Mutations in a minibinder against an anti-sigma factor antagonist

The target is an anti-sigma factor antagonist from Sphingobacteriaceae.

Target sequence: MILRTHLLNNALIADIQLKEANLANAEQFKSELMSLINKGNKYVIVNFEQVIYVDSSFLGALVSALKLAMNNGGDIAVVGLNNDIRSLFQLVRLDKVFRIYTNTQEALTGA

Starting binder sequence: MSPAEEQYAREIILDLLVLVLGVFGGQYDPAVVKDFIYELSRRLKEAGWPEVADEFEVLIRDRLQ

Predicted complex (target, then binder):
Amino acid sequence: MILRTHLLNNALIADIQLKEANLANAEQFKSELMSLINKGNKYVIVNFEQVIYVDSSFLGALVSALKLAMNNGGDIAVVGLNNDIRSLFQLVRLDKVFRIYTNTQEALTGA
Amino acid sequence: MSPAEEQYAREIILDLLVLVLGVFGGQYDPAVVKDFIYELSRRLKEAGWPEVADEFEVLIRDRLQ
């Protein structure tokens, strides 16, 4: 399992259990996250705090999951990005479609 | 811009992201998805986001030869 989950305040917190989030694990990540969404978790917070590297395949998986969440009337927020990954999110314009917070506490308050 | 118009633009951007990141990750053949990327970019320009559409075209230009 790539995702470790717990429920807090109507949001499912999905902690990524990977140091490097890349092509080798992108499909398993997408499958696990989409399964959680299809089980009725409308608002998911994906926590990148353990992640030090991502590639475009992993980011594509994250975007596909956001499409599913939005189709189900929900959303995905992203927390815990290091500076390098945050810069990559901005470069490919993921900041236009994802709500990005520093940590889960801020995502839960909507700050 | 109305909430419905913003939602439409956001959905186009999501579709573009899926295709562009798939090309970057080697999952999609650029020749196969090229027309879809340009059509979505055109729709994004028509939806009032020409600068964002241009950014996506620049981002993938060298891969869509």

The structures and the effect of each mutation are inferred from computer predictions, not measured.

The starting binder is the first baseline. Its Arg10, in helix 1, lies against target Met70 and Val97, forms a salt bridge with target Asp75 and hydrogen-bonds to the Val97 backbone. Is predicted binding lost with Arg10Glu?

Result: Yes, predicted binding declines, and the mutant has no reliable placement on the target. Glutamate probably repels target Asp75, and its side chain cannot donate the hydrogen bond. Arg10 stays.

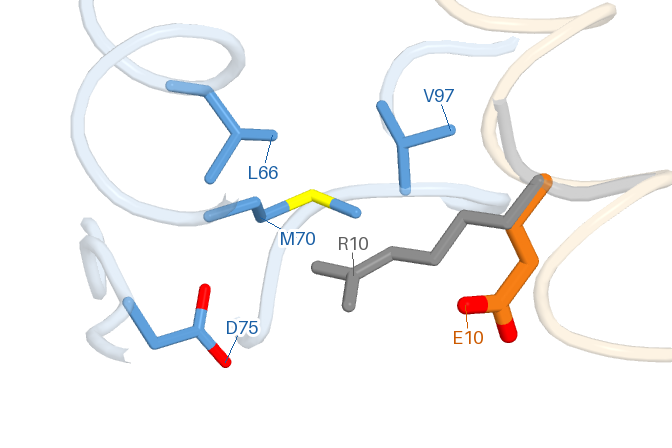
Arg10Glu is overlaid on the baseline pose, with the old side chain in gray, the new one in orange and target Leu66, Met70, Asp75 and Val97 in blue. Each close-up shows one of several predicted models, with close polar atoms joined by dashes; the discussion ignores those that don't recur across predictions.

Binder Ile13, in helix 1, touches target Val97. Is the effect of Ile13Leu on predicted affinity positive, negative, or null?

Result: Positive, and large, so this mutant becomes the baseline. Leu13 reaches target Lys96 as well as Val97. Binder Leu17 gains contact with target Val92, and binder Trp49 with target Lys96, although binder Arg10 now sits near the like-charged target Arg99. Leucine branches farther from the backbone than isoleucine, which may suit the helix and let it settle more closely.

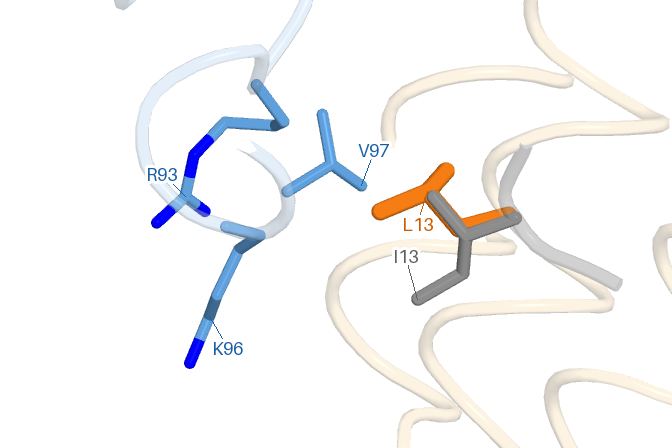
Ile13Leu is shown with target Arg93, Lys96 and Val97.

Farther along helix 1, binder Leu21 rests on target Leu59 and Gly60. Is Leu21Ser predicted to impair binding to the target?

Result: Yes, modelled binding is impaired, and Leu21 is kept. Ser21 only grazes target Gly60. Binder Glu11 picks up target Met70, but binder Arg10, Leu14 and Leu17 lose contact with target Met70, Val97 and Val63, respectively. Glycine leaves room on the target helix that leucine can fill and a small, polar serine probably cannot.

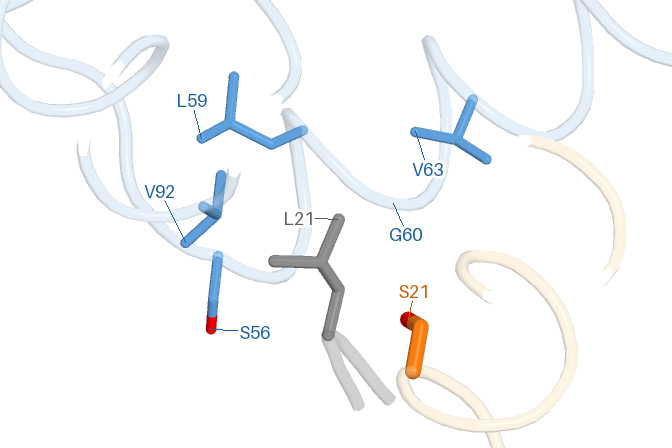
Leu21Ser is shown with target Ser56, Leu59, Gly60, Val63 and Val92.

Leu21Val places a shorter hydrophobic side chain at the same binder position, where leucine meets target Leu59 and Gly60. Does it compromise predicted binding relative to the baseline?

Result: Yes, it compromises predicted binding severely and is not kept. Val21 touches only target Ser56. Taken with the serine mutant, this suggests that the position needs leucine's reach, and that being hydrophobic is not enough.

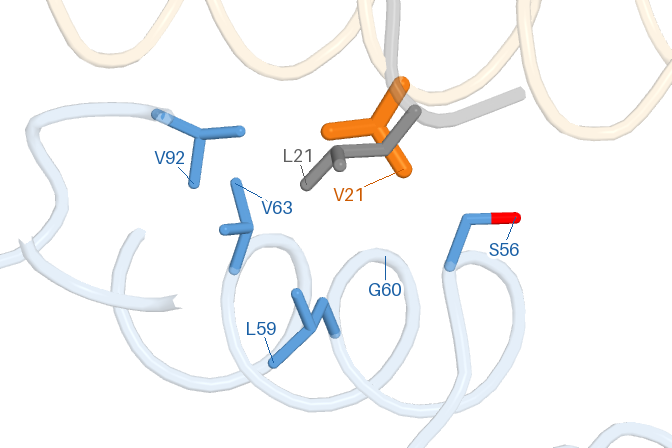
Leu21Val is shown with target Ser56, Leu59, Gly60, Val63 and Val92.

Binder Arg10 still contacts target Met70, Asp75 and Val97, and it lies close to the positive charge of target Arg99. Hypothetically, would Arg10Met make binding worse or better?

Result: Far worse in the prediction, with no dependable bound arrangement, so the baseline stands. Methionine keeps a long nonpolar chain but can form neither the salt bridge nor the backbone hydrogen bond. Those losses apparently outweigh any relief from charge repulsion.

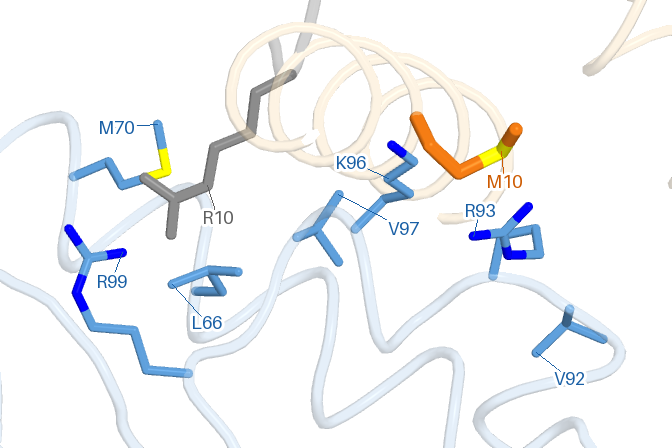
Arg10Met is overlaid on the baseline pose among target residues including Met70, Val97 and Arg99.

Binder Leu14, in helix 1, nestles among target Leu66, Lys67, Met70 and Val97. Is predicted binding lost with Leu14Asn?

Result: Yes, predicted binding declines sharply, and the mutation is dropped. The mutant cannot be placed on the target with confidence. This patch, including the carbon chain of the lysine, is largely nonpolar, so burying an amide there without hydrogen-bond partners is probably costly.

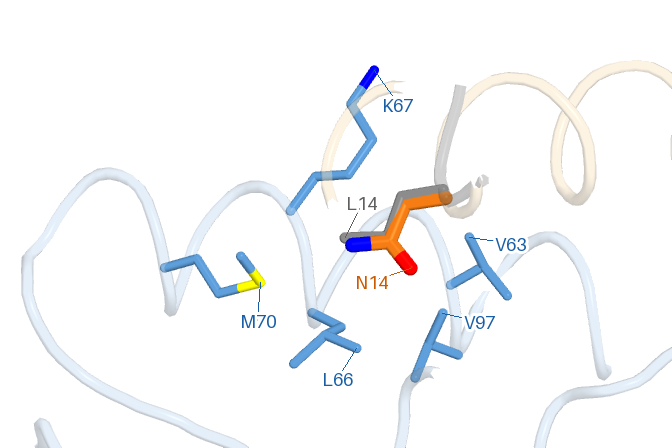
Leu14Asn is overlaid on the baseline pose with target Val63, Leu66, Lys67, Met70 and Val97.

In helix 3, binder Phe56 leans on target Val92 and Arg93. Is the effect of Phe56Tyr on computed affinity positive, negative, or null?

Result: Negative, so the baseline is unchanged. Tyr56 keeps both contacts and adds a hydrogen bond to the backbone of target Val92, but binder Leu17 loses its contact with that valine. Accommodating the hydroxyl may disturb nearby packing, and a new hydrogen bond need not be a net gain.

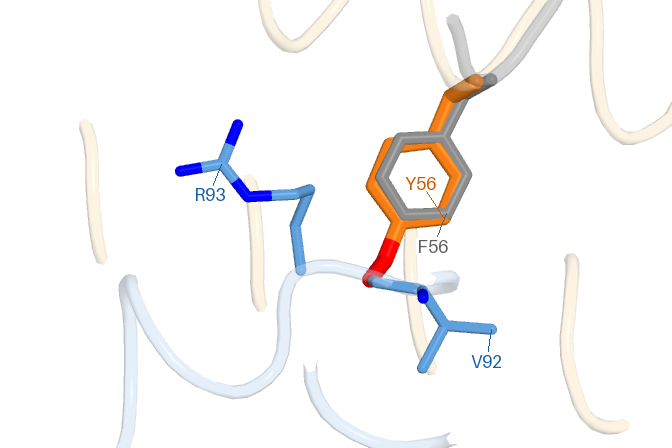
Phe56Tyr is shown with target Val92 and Arg93.

Binder Leu13 lies against target Lys96 and Val97. Is Leu13Gln expected to impair binding?

Result: No; predicted binding is left about intact, and the baseline retains leucine. Gln13 touches only target Val97. Binder Val18, Phe24 and Gln27 gain contacts with target Val63, Val92 and Ser57, respectively. Binder Arg10 loses its salt bridge to target Asp75 but also moves clear of target Arg99, and binder Leu17 leaves target Val92. These shifts may offset one another. Like leucine, glutamine is fairly long and favors helices, which could explain why it is tolerated.

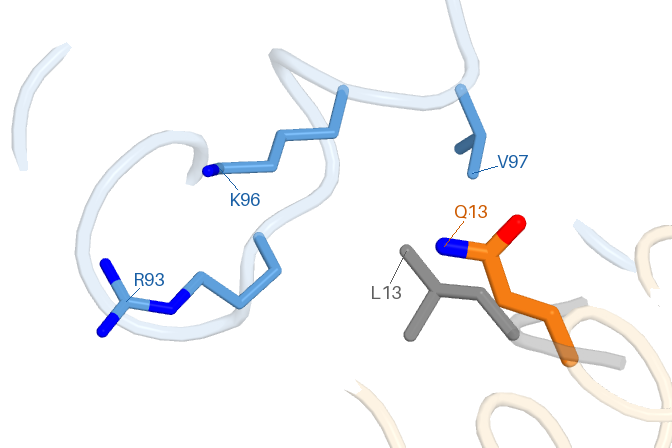
Leu13Gln is shown with target Arg93, Lys96 and Val97.

Phe56Leu swaps the binder's aromatic ring beside target Val92 and Arg93 for an aliphatic side chain. Does it compromise predicted binding relative to the baseline?

Result: No, it is a large predicted improvement, and Ile13Leu/Phe56Leu becomes the baseline. Leu56 touches only target Val92, and binder Leu17 loses contact with target Val63 and Leu94, so the contacts do not explain the gain. Since leucine outranks phenylalanine, which outranks tyrosine, the site may simply prefer less bulk.

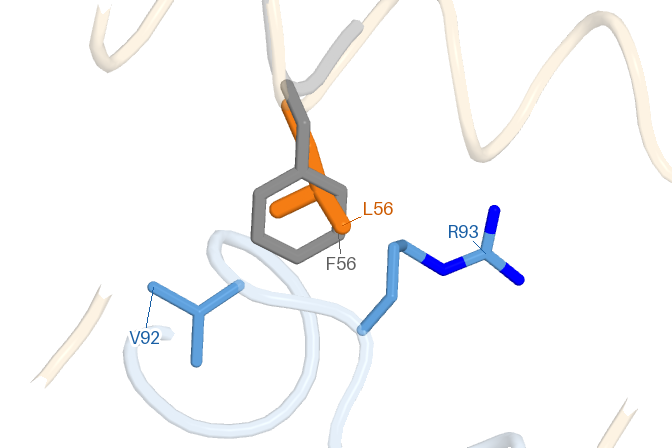
Phe56Leu is shown with target Val92 and Arg93.

In this baseline, binder Leu13 still meets target Lys96 and Val97. Hypothetically, would Leu13Ser make binding worse or better?

Result: Much worse, as modelled, with no trustworthy position on the target. Leu13 stays. Polarity alone is an unlikely cause, since glutamine is tolerated on the preceding baseline. Serine is probably too short to reach target Val97, and it is also less favorable in a helix.

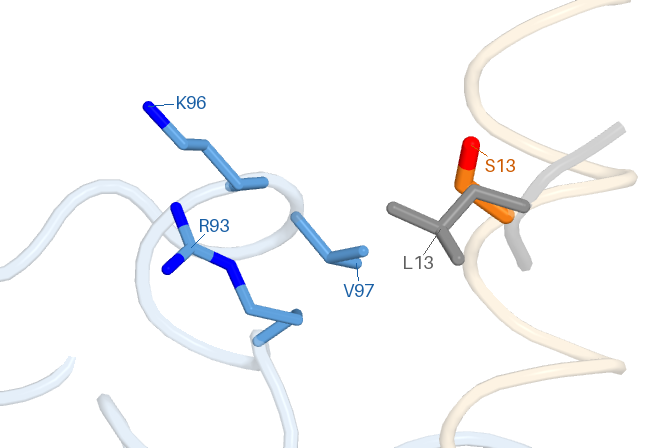
Leu13Ser is shown with target Arg93, Lys96 and Val97.

Near the end of helix 1, binder Phe24 makes only glancing contact with target Ser56. Is predicted binding lost with Phe24Asp?

Result: Yes, predicted binding falls steeply, the bound arrangement becomes uncertain, and Phe24 is retained. So light a contact does not account for so large an effect. The ring may support the binder's own fold, and aspartate is generally unfavorable near the C-terminal end of a helix.

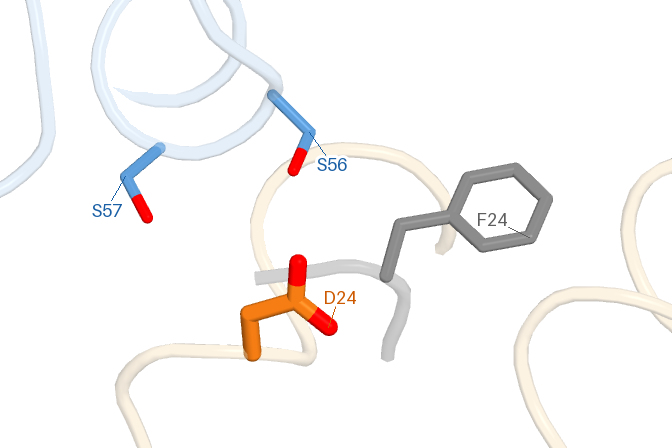
Phe24Asp is overlaid on the baseline pose with target Ser56 and Ser57.

Binder Asp15, in helix 1, forms a salt bridge with target Lys67. Is the effect of Asp15Tyr on predicted affinity positive, negative, or null?

Result: Strongly negative, and the baseline holds. No convincing complex emerges for this mutant. A bulky, neutral tyrosine cannot replace the charge pair, which may help hold helix 1 in register on the target.

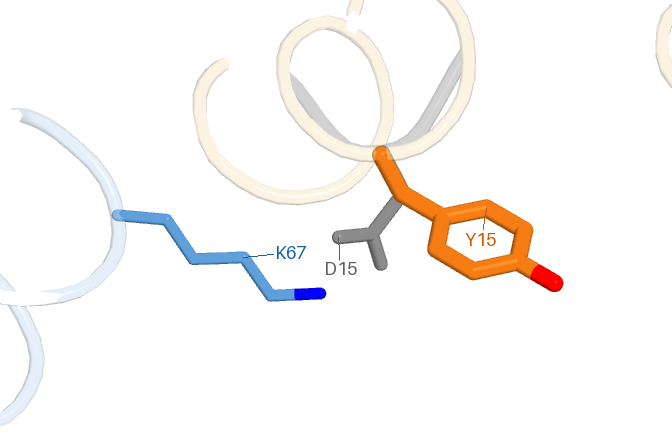
Asp15Tyr is shown with target Lys67.

Binder Leu59, in helix 3, covers target Leu91 and Val92. Is Leu59Lys in the binder predicted to impair binding?

Result: Yes, computed binding is greatly impaired, so leucine remains. The mutant has no well-defined place on the target. The likely problem is that lysine brings a charge against hydrophobic side chains, with the positive target Arg93 also in the neighborhood.

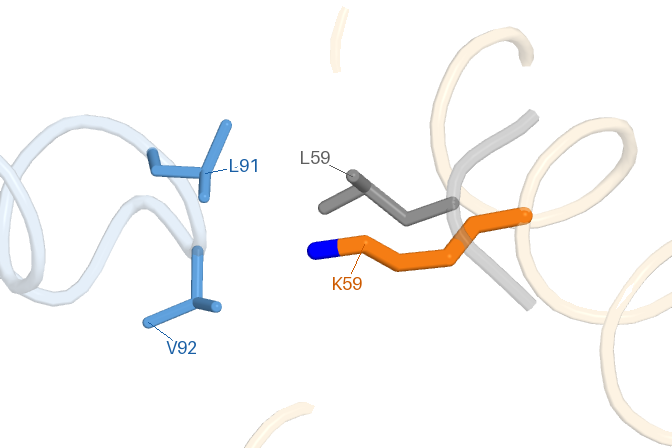
The binder's Leu59Lys is overlaid on the baseline pose with target Leu91 and Val92.

Asp15Glu lengthens the binder side chain that pairs with target Lys67 by one carbon. Does it compromise predicted binding relative to the baseline?

Result: No, it roughly matches the baseline, which keeps Asp15. Glu15 preserves the salt bridge and also lies along target Lys67. Set beside the tyrosine mutant, this suggests that negative charge matters more here than exact length.

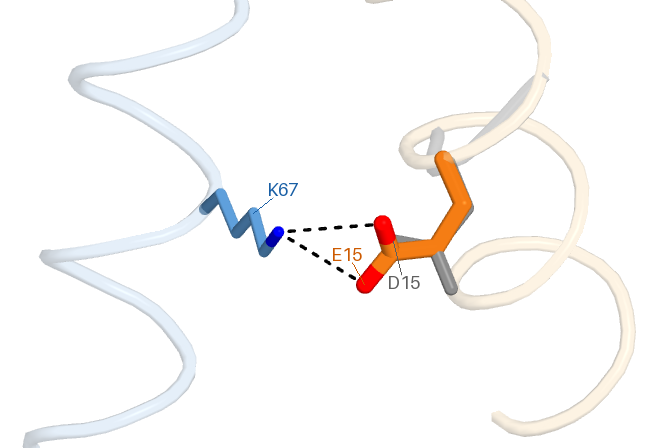
Asp15Glu is shown with target Lys67.

Binder Leu17, in helix 1, sits against target Val92 and Val97. Hypothetically, would Leu17Trp make binding worse or better?

Result: Far worse by prediction, so Leu17 stays. Trp17 touches target Val92 and Leu94 but not Val97. Binder Arg10 and Glu11 gain contact with target Arg99 and Met70, respectively. However, the binder loses the backbone hydrogen bond from Gly25 to target Ser56, the salt bridge from Glu55 to target Arg93, and the contact of Leu56 with target Val92. The large ring probably wedges part of the interface apart.

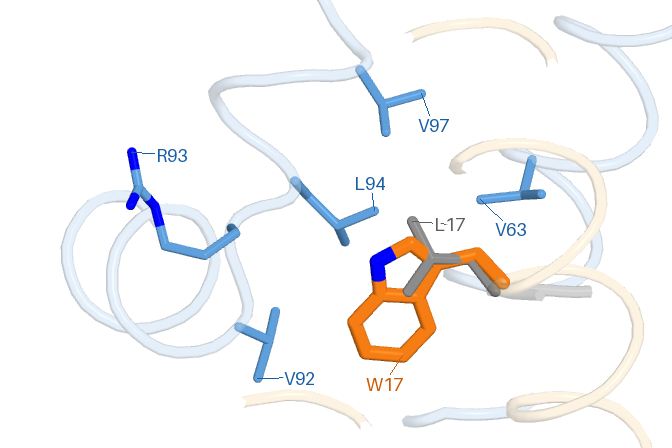
Leu17Trp is shown with target Val63, Val92, Arg93, Leu94 and Val97.

Binder Leu14 remains surrounded by target Leu66, Lys67, Met70 and Val97. Is predicted binding lost with Leu14Val?

Result: No, predicted binding improves, and Ile13Leu/Leu14Val/Phe56Leu becomes the baseline. Val14 touches the same target residues. Binder Glu11 gains contact with target Met70, while the backbone of binder Gly25 loses its hydrogen bond to target Ser56. Unlike asparagine, valine keeps the patch nonpolar, and its smaller size may let this stretch of helix sit closer.

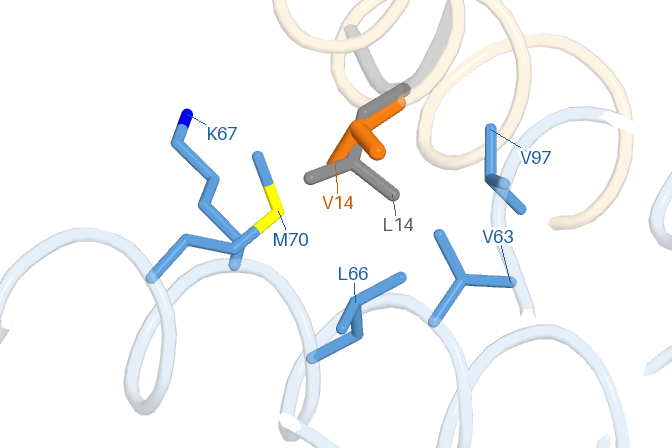
Leu14Val is shown with target Val63, Leu66, Lys67, Met70 and Val97.

Binder Phe24 still only brushes target Ser56. Is the effect of Phe24Asn on modelled affinity positive, negative, or null?

Result: Negative by a wide margin, and the mutation is not carried forward. Asn24 makes no consistent contact with the target, and binder Leu17 loses target Val92. Because neutral asparagine and charged aspartate both fare badly, loss of the large hydrophobic ring is a likelier cause than charge, though the contacts do not settle this.

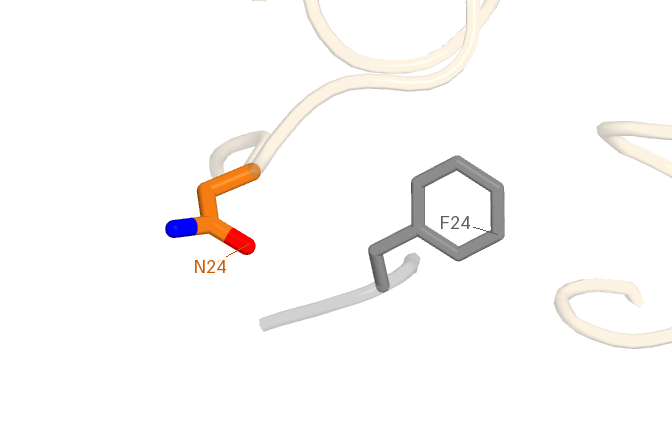
Phe24Asn is shown with the baseline binder overlaid on the mutant's pose and no target residue near enough to draw.

Binder Arg10 lies against target Met70 and Val97, pairs with target Asp75 and hydrogen-bonds to the Val97 backbone. Is Arg10Val predicted to impair binding?

Result: Yes, predicted binding is heavily impaired, no reliable complex is found, and Arg10 stays. Valine offers neither arginine's length nor its polar tip. With glutamate and methionine also ranking lower, the site appears to need reach together with a positive group that donates hydrogen bonds.

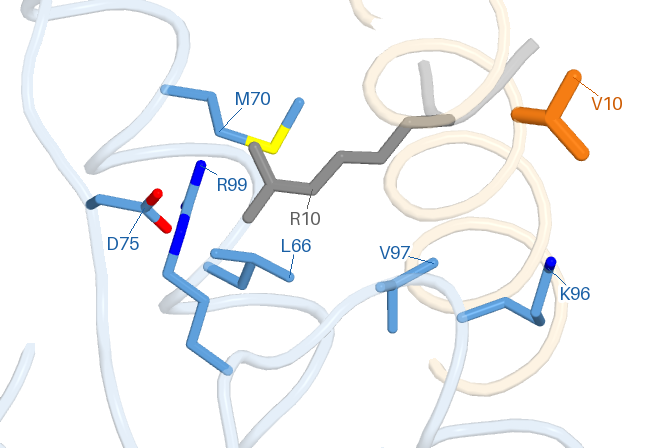
Arg10Val is overlaid on the baseline pose with target Leu66, Met70, Asp75, Lys96, Val97 and Arg99.

The best design overall is Ile13Leu/Leu14Val/Phe56Leu. It ranks far above the starting binder in predicted binding, and its interface is modelled with confidence.

Final binder sequence: MSPAEEQYAREILVDLLVLVLGVFGGQYDPAVVKDFIYELSRRLKEAGWPEVADELEVLIRDRLQ

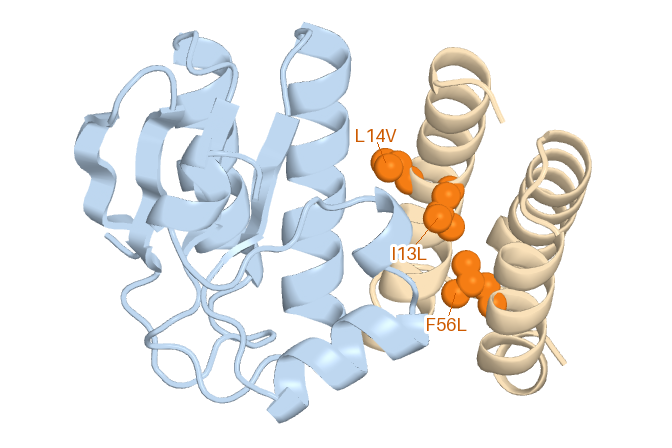
The whole final complex is shown with the target in pale blue, the binder in pale orange and the side chains changed by Ile13Leu/Leu14Val/Phe56Leu as orange spheres.

For this target, the predictions favor a binder that lays closely sized, mostly aliphatic side chains along helix 1. Position 14 does best with valine against target Leu66, Lys67, Met70 and Val97. Position 17 prefers leucine to tryptophan against target Val92 and Val97, and position 21 needs leucine's reach toward target Leu59 and Gly60. Position 13, beside target Val97, accepts leucine or glutamine more readily than isoleucine or serine. From helix 3, leucines at binder positions 56 and 59 cover the patch formed by target Leu91 and Val92.

Around that core, the predictions favor binder Arg10 facing target Asp75 and the Val97 backbone, and either aspartate or glutamate at position 15 facing target Lys67. Binder Glu55 pairs with target Arg93, though no mutant tests it directly, and binder Phe24 is worth keeping despite its slight contact. In the binder, they argue against replacing Arg10, removing the charge at 15, shortening the side chain at 21, placing aromatic bulk at 17 or 56, and putting polar or charged residues at 14, 24 or 59.